# Substitutions in a minibinder against a Streptomyces DUF3558 protein

An arginine on a strand, flanked by histidine and tyrosine rings, marks the binding site on the DUF3558 domain-containing protein of Streptomyces yunnanensis. The binder is a 78-residue helical protein. Every structure and outcome here comes from computation, not from an assay.

Target, possibly a single domain: MRRGSRSAVIGAICICALAACSHGGDQASATVFNPSQLSQAMPSKLGAPHGWRGSEPVVYQGSEALKYCGYQELACSGVTAMGNSHYEAQNSEADSGPRLRFTLLAYDGDSNAKAGMKGVVASVHKQDAKSKALSIQSGADETDAYTTGDSSSAVMRVGTVVAYVAGVHVTKPADLQKFAKLQVERIKTAAGGKNPDA

Starting binder: MTEEEEKKIEKIAEEAFKKVRKERKKNPRLRFAYYDFAIYRIEEKVKEAFGFSDPFSEDLHEYNDYIYSLVYKKKKKE

Modelled complex:
Amino acid sequence: MRRGSRSAVIGAICICALAACSHGGDQASATVFNPSQLSQAMPSKLGAPHGWRGSEPVVYQGSEALKYCGYQELACSGVTAMGNSHYEAQNSEADSGPRLRFTLLAYDGDSNAKAGMKGVVASVHKQDAKSKALSIQSGADETDAYTTGDSSSAVMRVGTVVAYVAGVHVTKPADLQKFAKLQVERIKTAAGGKNPDA
Amino acid sequence: MTEEEEKKIEKIAEEAFKKVRKERKKNPRLRFAYYDFAIYRIEEKVKEAFGFSDPFSEDLHEYNDYIYSLVYKKKKKE
């Protein structure tokens, strides 16, 4: 163990590389969402892309969020709020066209959100049998996209939020990617204290 | 929630379940999304049937426990 000349030079290069990798992975995790921020992060009726109609978001908090998370058999440890919203292709009647349901889970911290991502992925793959992996670019910290028959879906984590984008008749990967990116950008904007519909 | 309101919600839910069964014949491996959409459709119809003017969920919170329980009990049976 030498204090001085040798260890400072060699150690600095290795330490910097490791620290940079470690810190880079944790940056998006700082913000814990309250129900109002989660509501802003939800895909909104106003935010629906051209050719789509949307619903107003619904947000549950506290014991209700835990109850409904449990009903959906998601990963509920550390959930403080849960939101739902929906986009549907315009001129669709009687559930015949492409549509997406957005579910957001706000967790009380990074650890529970990371475990929540894994738990939600396990649950949706268990429920949607024989799904196939799909590659998309979402911009999230973690992404698990898949197809089941003619439908595609994604589970994503952005910091302390896990989002599930459940598609029906969403057959093109580019369409799923568009809505996954929309969801991720809204979460990031709300995490920054801004209104995504402003 | 009254017994009359429960019966209304049950009728709305059964119509949604008929659609789920029809869609599942086309893609039987997909379960989560169909039943998750059934919740949305039941909520939408309950808003209409009960005359809720506010599309934000606060008025539905009174009924949400029953709606979710109906859907996820049906999902487990099928």

That arginine is the target's Arg101, which binder helix 2 crosses. The loop before this helix runs past target Lys130 and Thr148, while helix 3 lies against target Tyr60, Tyr68 and Tyr71. Each candidate carries substitutions in the binder and is compared with the best design so far.

## N27R/R29Y/D36E

Asn27 hydrogen-bonds to the backbone of target Thr148, Arg29 lies against target Ala129 and the like-charged Lys130, and Asp36 bonds to target Gln72 and Arg101. The candidate underperforms in silico. Arg27 pairs with target Asp150, Tyr29 rests on Thr148, and Glu36 keeps the aspartate's partners. Lost backbone hydrogen bonds at positions 27 and 29 may outweigh the new salt bridge.

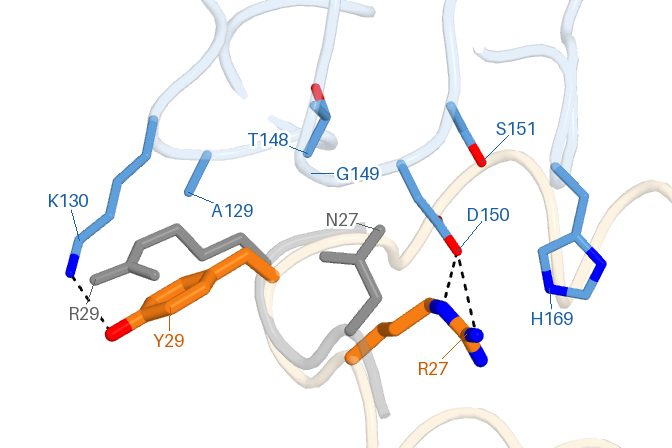
R29Y and N27R near target Lys130, Thr148 and Asp150, with old side chains gray, new ones orange and target residues blue. Only one of the repeated predictions is pictured each time, with dashes for its possible hydrogen bonds; the text follows the consensus of the predictions, so the two can differ.

## R29E/L30S/D36Q

Arg29 sits beside target Lys130, Leu30 packs against target Thr148, and Asp36 forms a salt bridge with target Arg101. The result is a predicted gain, and all three substitutions are carried forward. Glu29 removes the like-charge pairing, Ser30 hydrogen-bonds to the Thr148 backbone and target Ser151, and Gln36 gives up the salt bridge but keeps its hydrogen bonds. A better polar match in the loop is plausible, though no substitution can be credited alone.

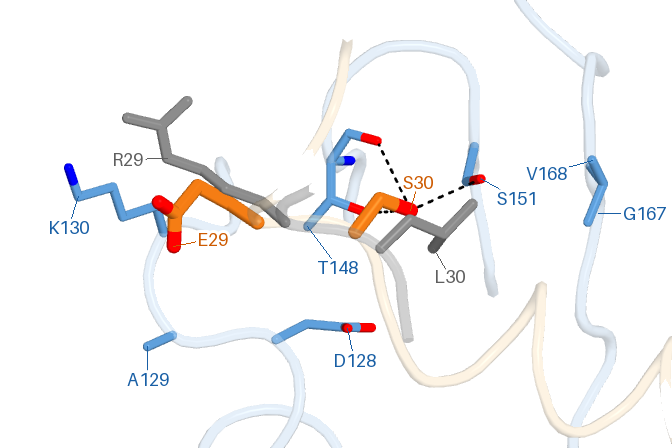
R29E and L30S beside target Lys130, Thr148 and Ser151.

## E43D

Glu43, in helix 2, only grazes target Tyr60 and Arg101 in the current model. Predicted binding is essentially unchanged, and glutamate stays. The shorter Asp43 has no lasting target contact, so apparently little was there to lose.

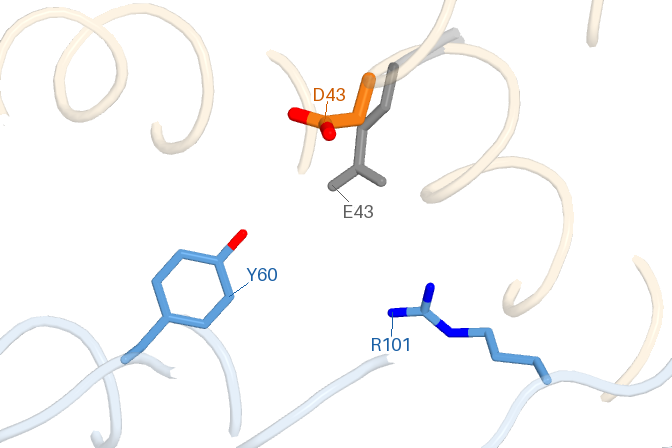
E43D with target Tyr60 and Arg101.

## Y34Q

Tyr34, in helix 2, hydrogen-bonds to target Asp150 and covers target Val168. Glutamine here is predicted to impair binding. Gln34 holds neither contact, probably because it lacks both the ring's nonpolar surface and the reach of its hydroxyl.

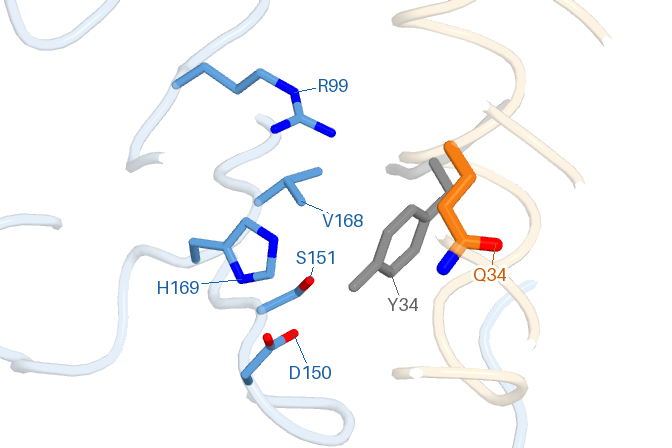
Y34Q near target Asp150, Val168 and His169.

## E23K/A33D/Y72K

Glu23, in helix 1, bonds to target Arg99 and His169. Ala33 brushes the target strand around Ala166, and Tyr72 packs against target Tyr71 and Glu73. Predicted binding is sharply reduced. The pose shifts: Lys23 reaches target Asp95 but lies near the positive Arg99, Asp33 merely skims target Gln127, and Lys72 loses contact. Charge repulsion, an acid in a tight space and a missing ring could each contribute.

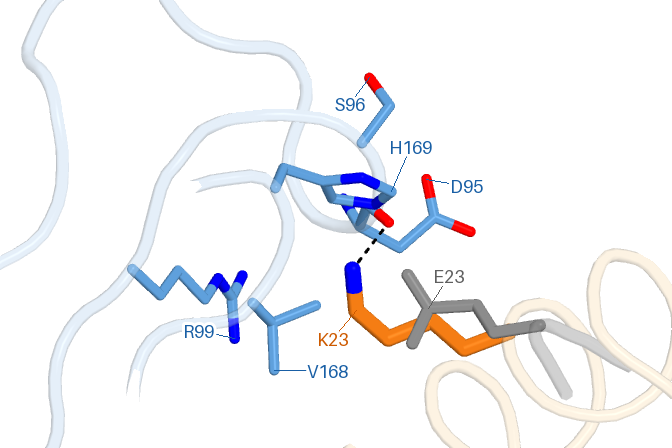
E23K near target Asp95, Arg99 and His169.

## Y72R

Tyr72, in helix 3, lies against target Tyr71 and Glu73. Replacing it alone brings a large predicted loss. Arg72 still touches Tyr71 but forms no salt bridge with Glu73, and binder Tyr68 loses its hydrogen bond to target Asn84. Together with the lysine candidate, this suggests that a flexible cation cannot replace the ring's packing.

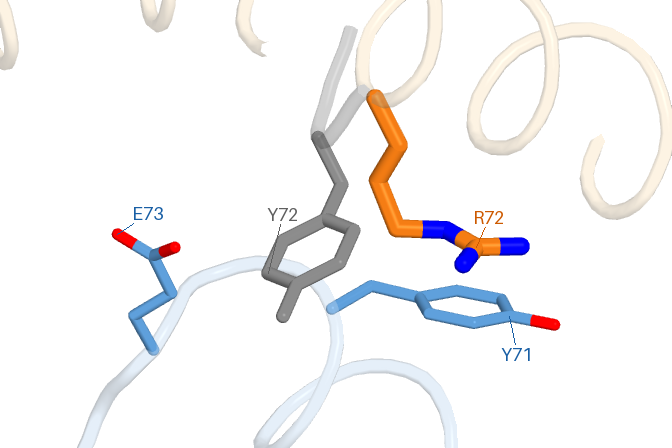
Y72R beside target Tyr71 and Glu73.

## F32L

Phe32, early in helix 2, contacts target Leu74, Val124, Gln127 and Tyr164, and has a backbone-mediated hydrogen bond with Asp128. The leucine candidate outperforms in silico and becomes the best design so far. Leu32 retains Val124, Gln127 and Asp128, while binder Gln36 now meets Tyr164 and binder Arg41 pairs with target Glu88. A smaller hydrophobic side chain may let the helix settle better.

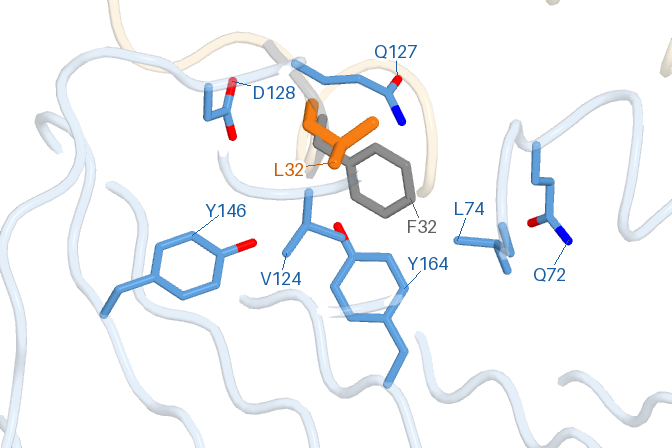
F32L among target Leu74, Val124, Gln127 and Tyr164.

## E43F

In the current model, Glu43 hydrogen-bonds to target Tyr60. Phenylalanine gives a predicted loss. Phe43 hardly reaches Tyr60, and binder Asn64 stops packing against target Tyr60 and Tyr68. Since aspartate was tolerated without any contact, disturbance by a bulky nonpolar group seems likelier than the lost bond alone.

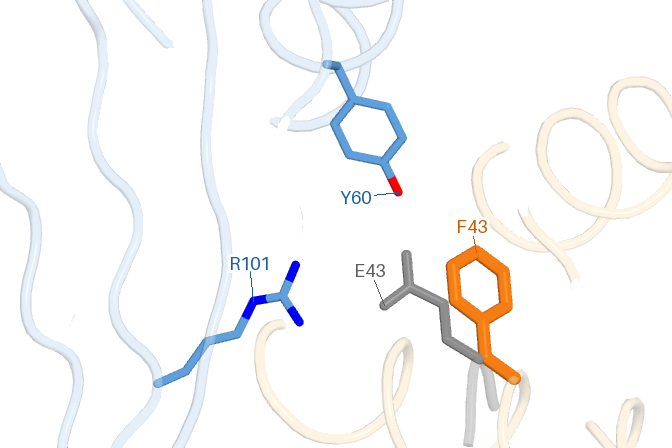
E43F with target Tyr60 and Arg101.

## S30N/I39Y/K75Q

Ser30 hydrogen-bonds to target Thr148, Asp150 and Ser151. Ile39 packs against target Gln72 and Arg101, and Lys75 bonds to target Glu73 and Gln127. This candidate underperforms badly in silico. Asn30 loses Asp150, Tyr39 trades Gln72 for a hydrogen bond to target Tyr60, and Gln75 forfeits the Glu73 salt bridge. These separate losses may add up.

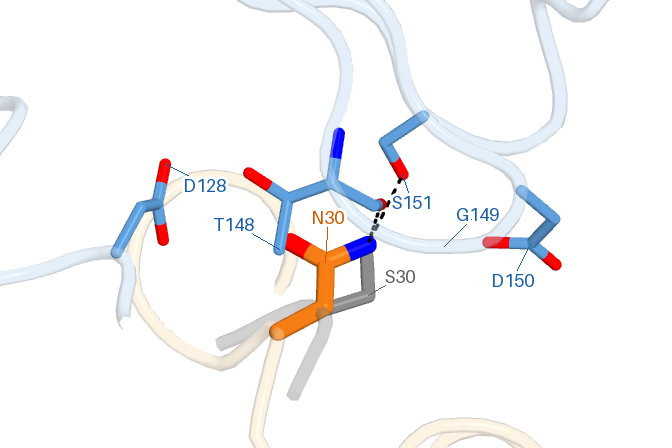
S30N beside target Thr148, Asp150 and Ser151.

## E23Y/R41K/N64Y

Glu23 pairs with target Arg99 and bonds to His169, Arg41 bridges target Glu88 and Asp95, and Asn64 hydrogen-bonds to target Tyr60. The combination is predicted to impair binding severely. Tyr23 turns to Asp95, Lys41 scarcely meets the target, and Tyr64 packs against target Val58 and Tyr60 without the hydrogen bond. The vanished salt bridges are a likely cause, although no substitution is isolated.

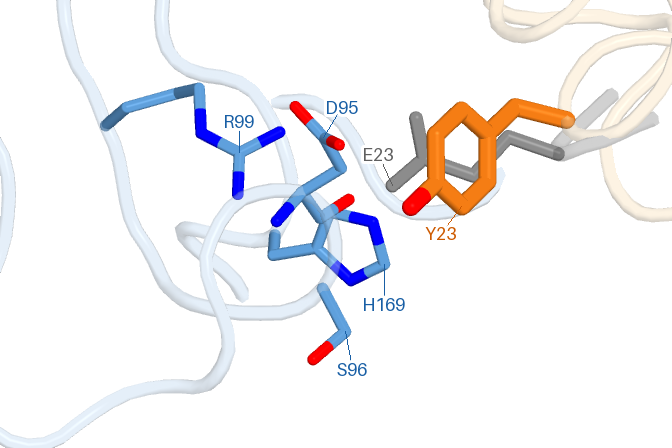
E23Y near target Asp95, Arg99 and His169.

## E29D

Glu29 rests against target Lys130, Thr148 and Gly149. Aspartate makes no appreciable difference to predicted binding and is not kept. Asp29 gains a salt bridge to Lys130 but leaves Thr148 and Gly149, and these effects may cancel.

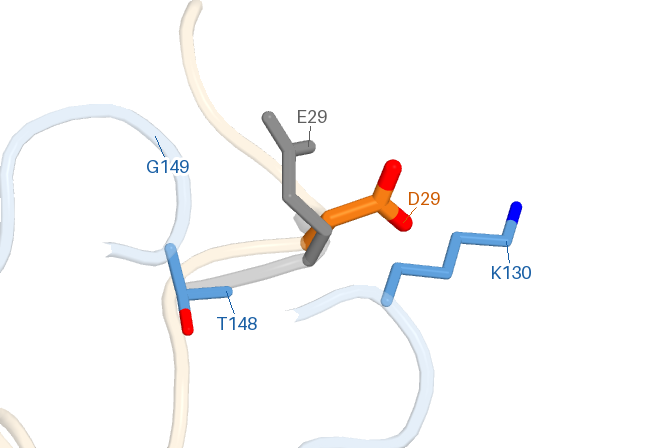
E29D beside target Lys130, Thr148 and Gly149.

## F37L

Phe37, in helix 2, packs against target His86 and Arg99. With leucine, predicted binding is reduced. Leu37 touches Arg99 and target Val168 but loses His86. A flat ring probably spans this surface of histidine and arginine side chains better than a short branched group.

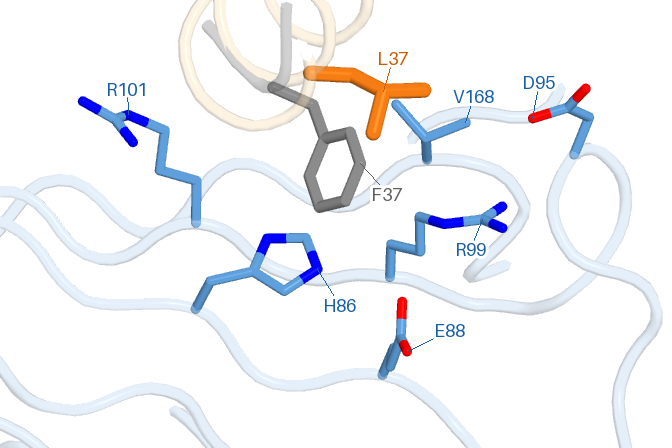
F37L among target His86, Arg99, Arg101 and Val168.

## L32V/E43I/K76E

Leu32 contacts target Val124 and Gln127, Glu43 bonds to target Tyr60, and Lys76 pairs with target Glu73. A large predicted loss follows. Val32 touches Gln127, Asp128 and Tyr164 of the target but misses Val124, Ile43 makes no stable contact, and Glu76 faces Glu73 with the same charge. Repulsion is a plausible contributor, as is valine's shorter reach.

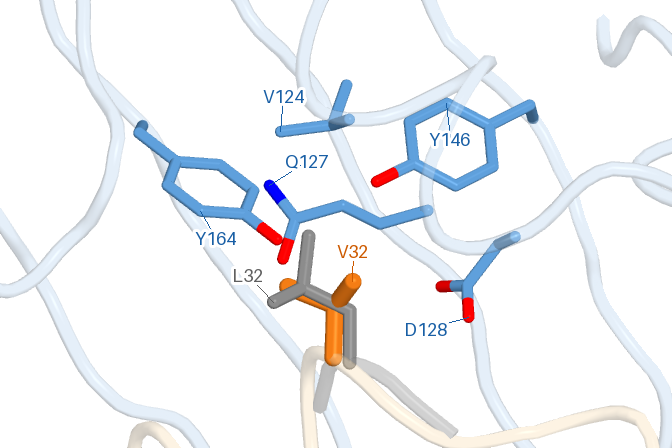
L32V among target Val124, Gln127, Asp128 and Tyr164.

## A33D/Y34F/Q36N

Ala33 sits against target Ala166, and Tyr34 contacts target Asp150 and Val168. Gln36 bonds to target Gln72 and Arg101 while touching Tyr164 and Ala166. The candidate falls far behind in silico. Asp33 and Asn36 both lose Ala166, Phe34 keeps only Val168, and binder Ser30 loses its bonds to target Thr148 and Asp150. Both candidates containing Asp33 fare poorly, which hints at little room for an acid, but it is never tested alone.

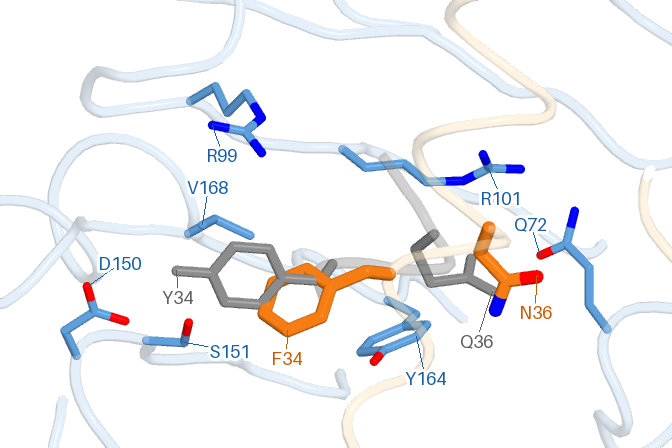
Q36N and Y34F near target Gln72, Arg101, Asp150 and Val168.

## S57G

Ser57, in the loop before helix 3, has no persistent target contact in the current model. Glycine is predicted to improve binding and is kept. Gly57 makes no contact either, but binder Ser30, Gln36 and Phe37 gain packing against target Gly149, Gln72 and Arg101, respectively. Loop flexibility may help, though the local contacts do not explain the result.

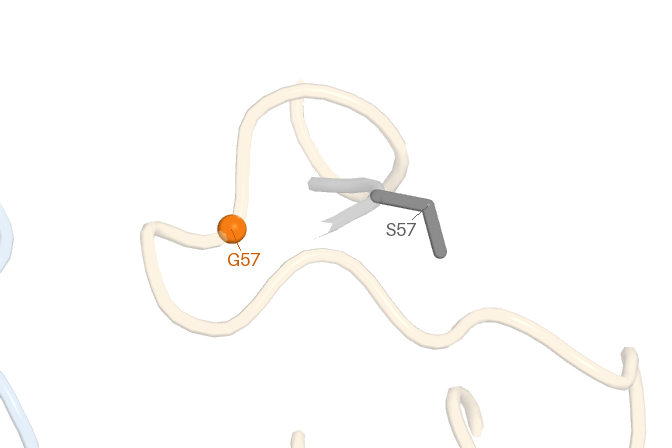
S57G, with the old binder overlaid on the new pose and no target residue near enough to draw.

## The resulting design

The best design overall carries R29E/L30S/F32L/D36Q/S57G. Its predicted binding is far better than that of the starting binder, and its interface is modelled with confidence.

Final binder: MTEEEEKKIEKIAEEAFKKVRKERKKNPESRLAYYQFAIYRIEEKVKEAFGFSDPFGEDLHEYNDYIYSLVYKKKKKE

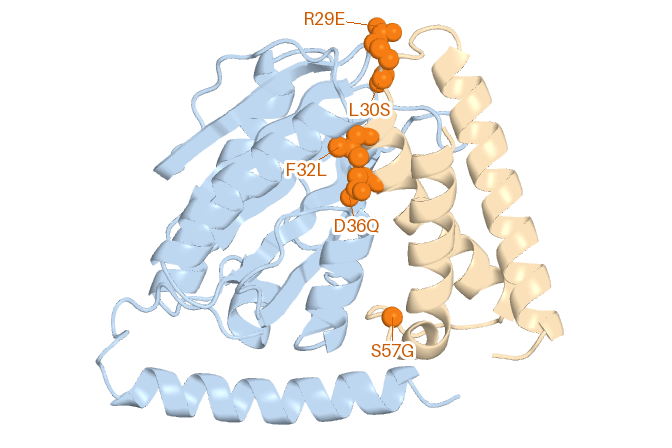
The final complex, with the target pale blue, the binder pale orange and side chains that differ from the start as orange spheres.

## What the predictions favor for this target

Binder helix 2 carries the center of the interface. Single substitutions favor leucine over phenylalanine at position 32, against target Val124 and Gln127. They also favor tyrosine at 34, spanning target Asp150 and Val168, and an aromatic ring at 37, over target His86, Arg99 and Arg101. In helix 3, position 72 prefers tyrosine to a long cation against target Tyr71. Binder Tyr40 and Tyr68 also pack against the target but were never varied.

Combined substitutions give weaker support for serine at binder position 30, bonding to the target from Thr148 to Ser151, for alanine at 33 and for glutamine at 36. They also point to complementary charges around the rim: binder Glu23 opposite target Arg99, binder Arg41 opposite target Glu88 and Asp95, and binder Lys75 and Lys76 opposite target Glu73. Either acid serves at position 29, near target Lys130, and glycine is favored at 57, away from the target.

The predictions argue against removing the rings at 34, 37 and 72 and against a bulky nonpolar residue at 43. More tentatively, they disfavor an acid at 33 and like charges beside target Arg99 or Glu73.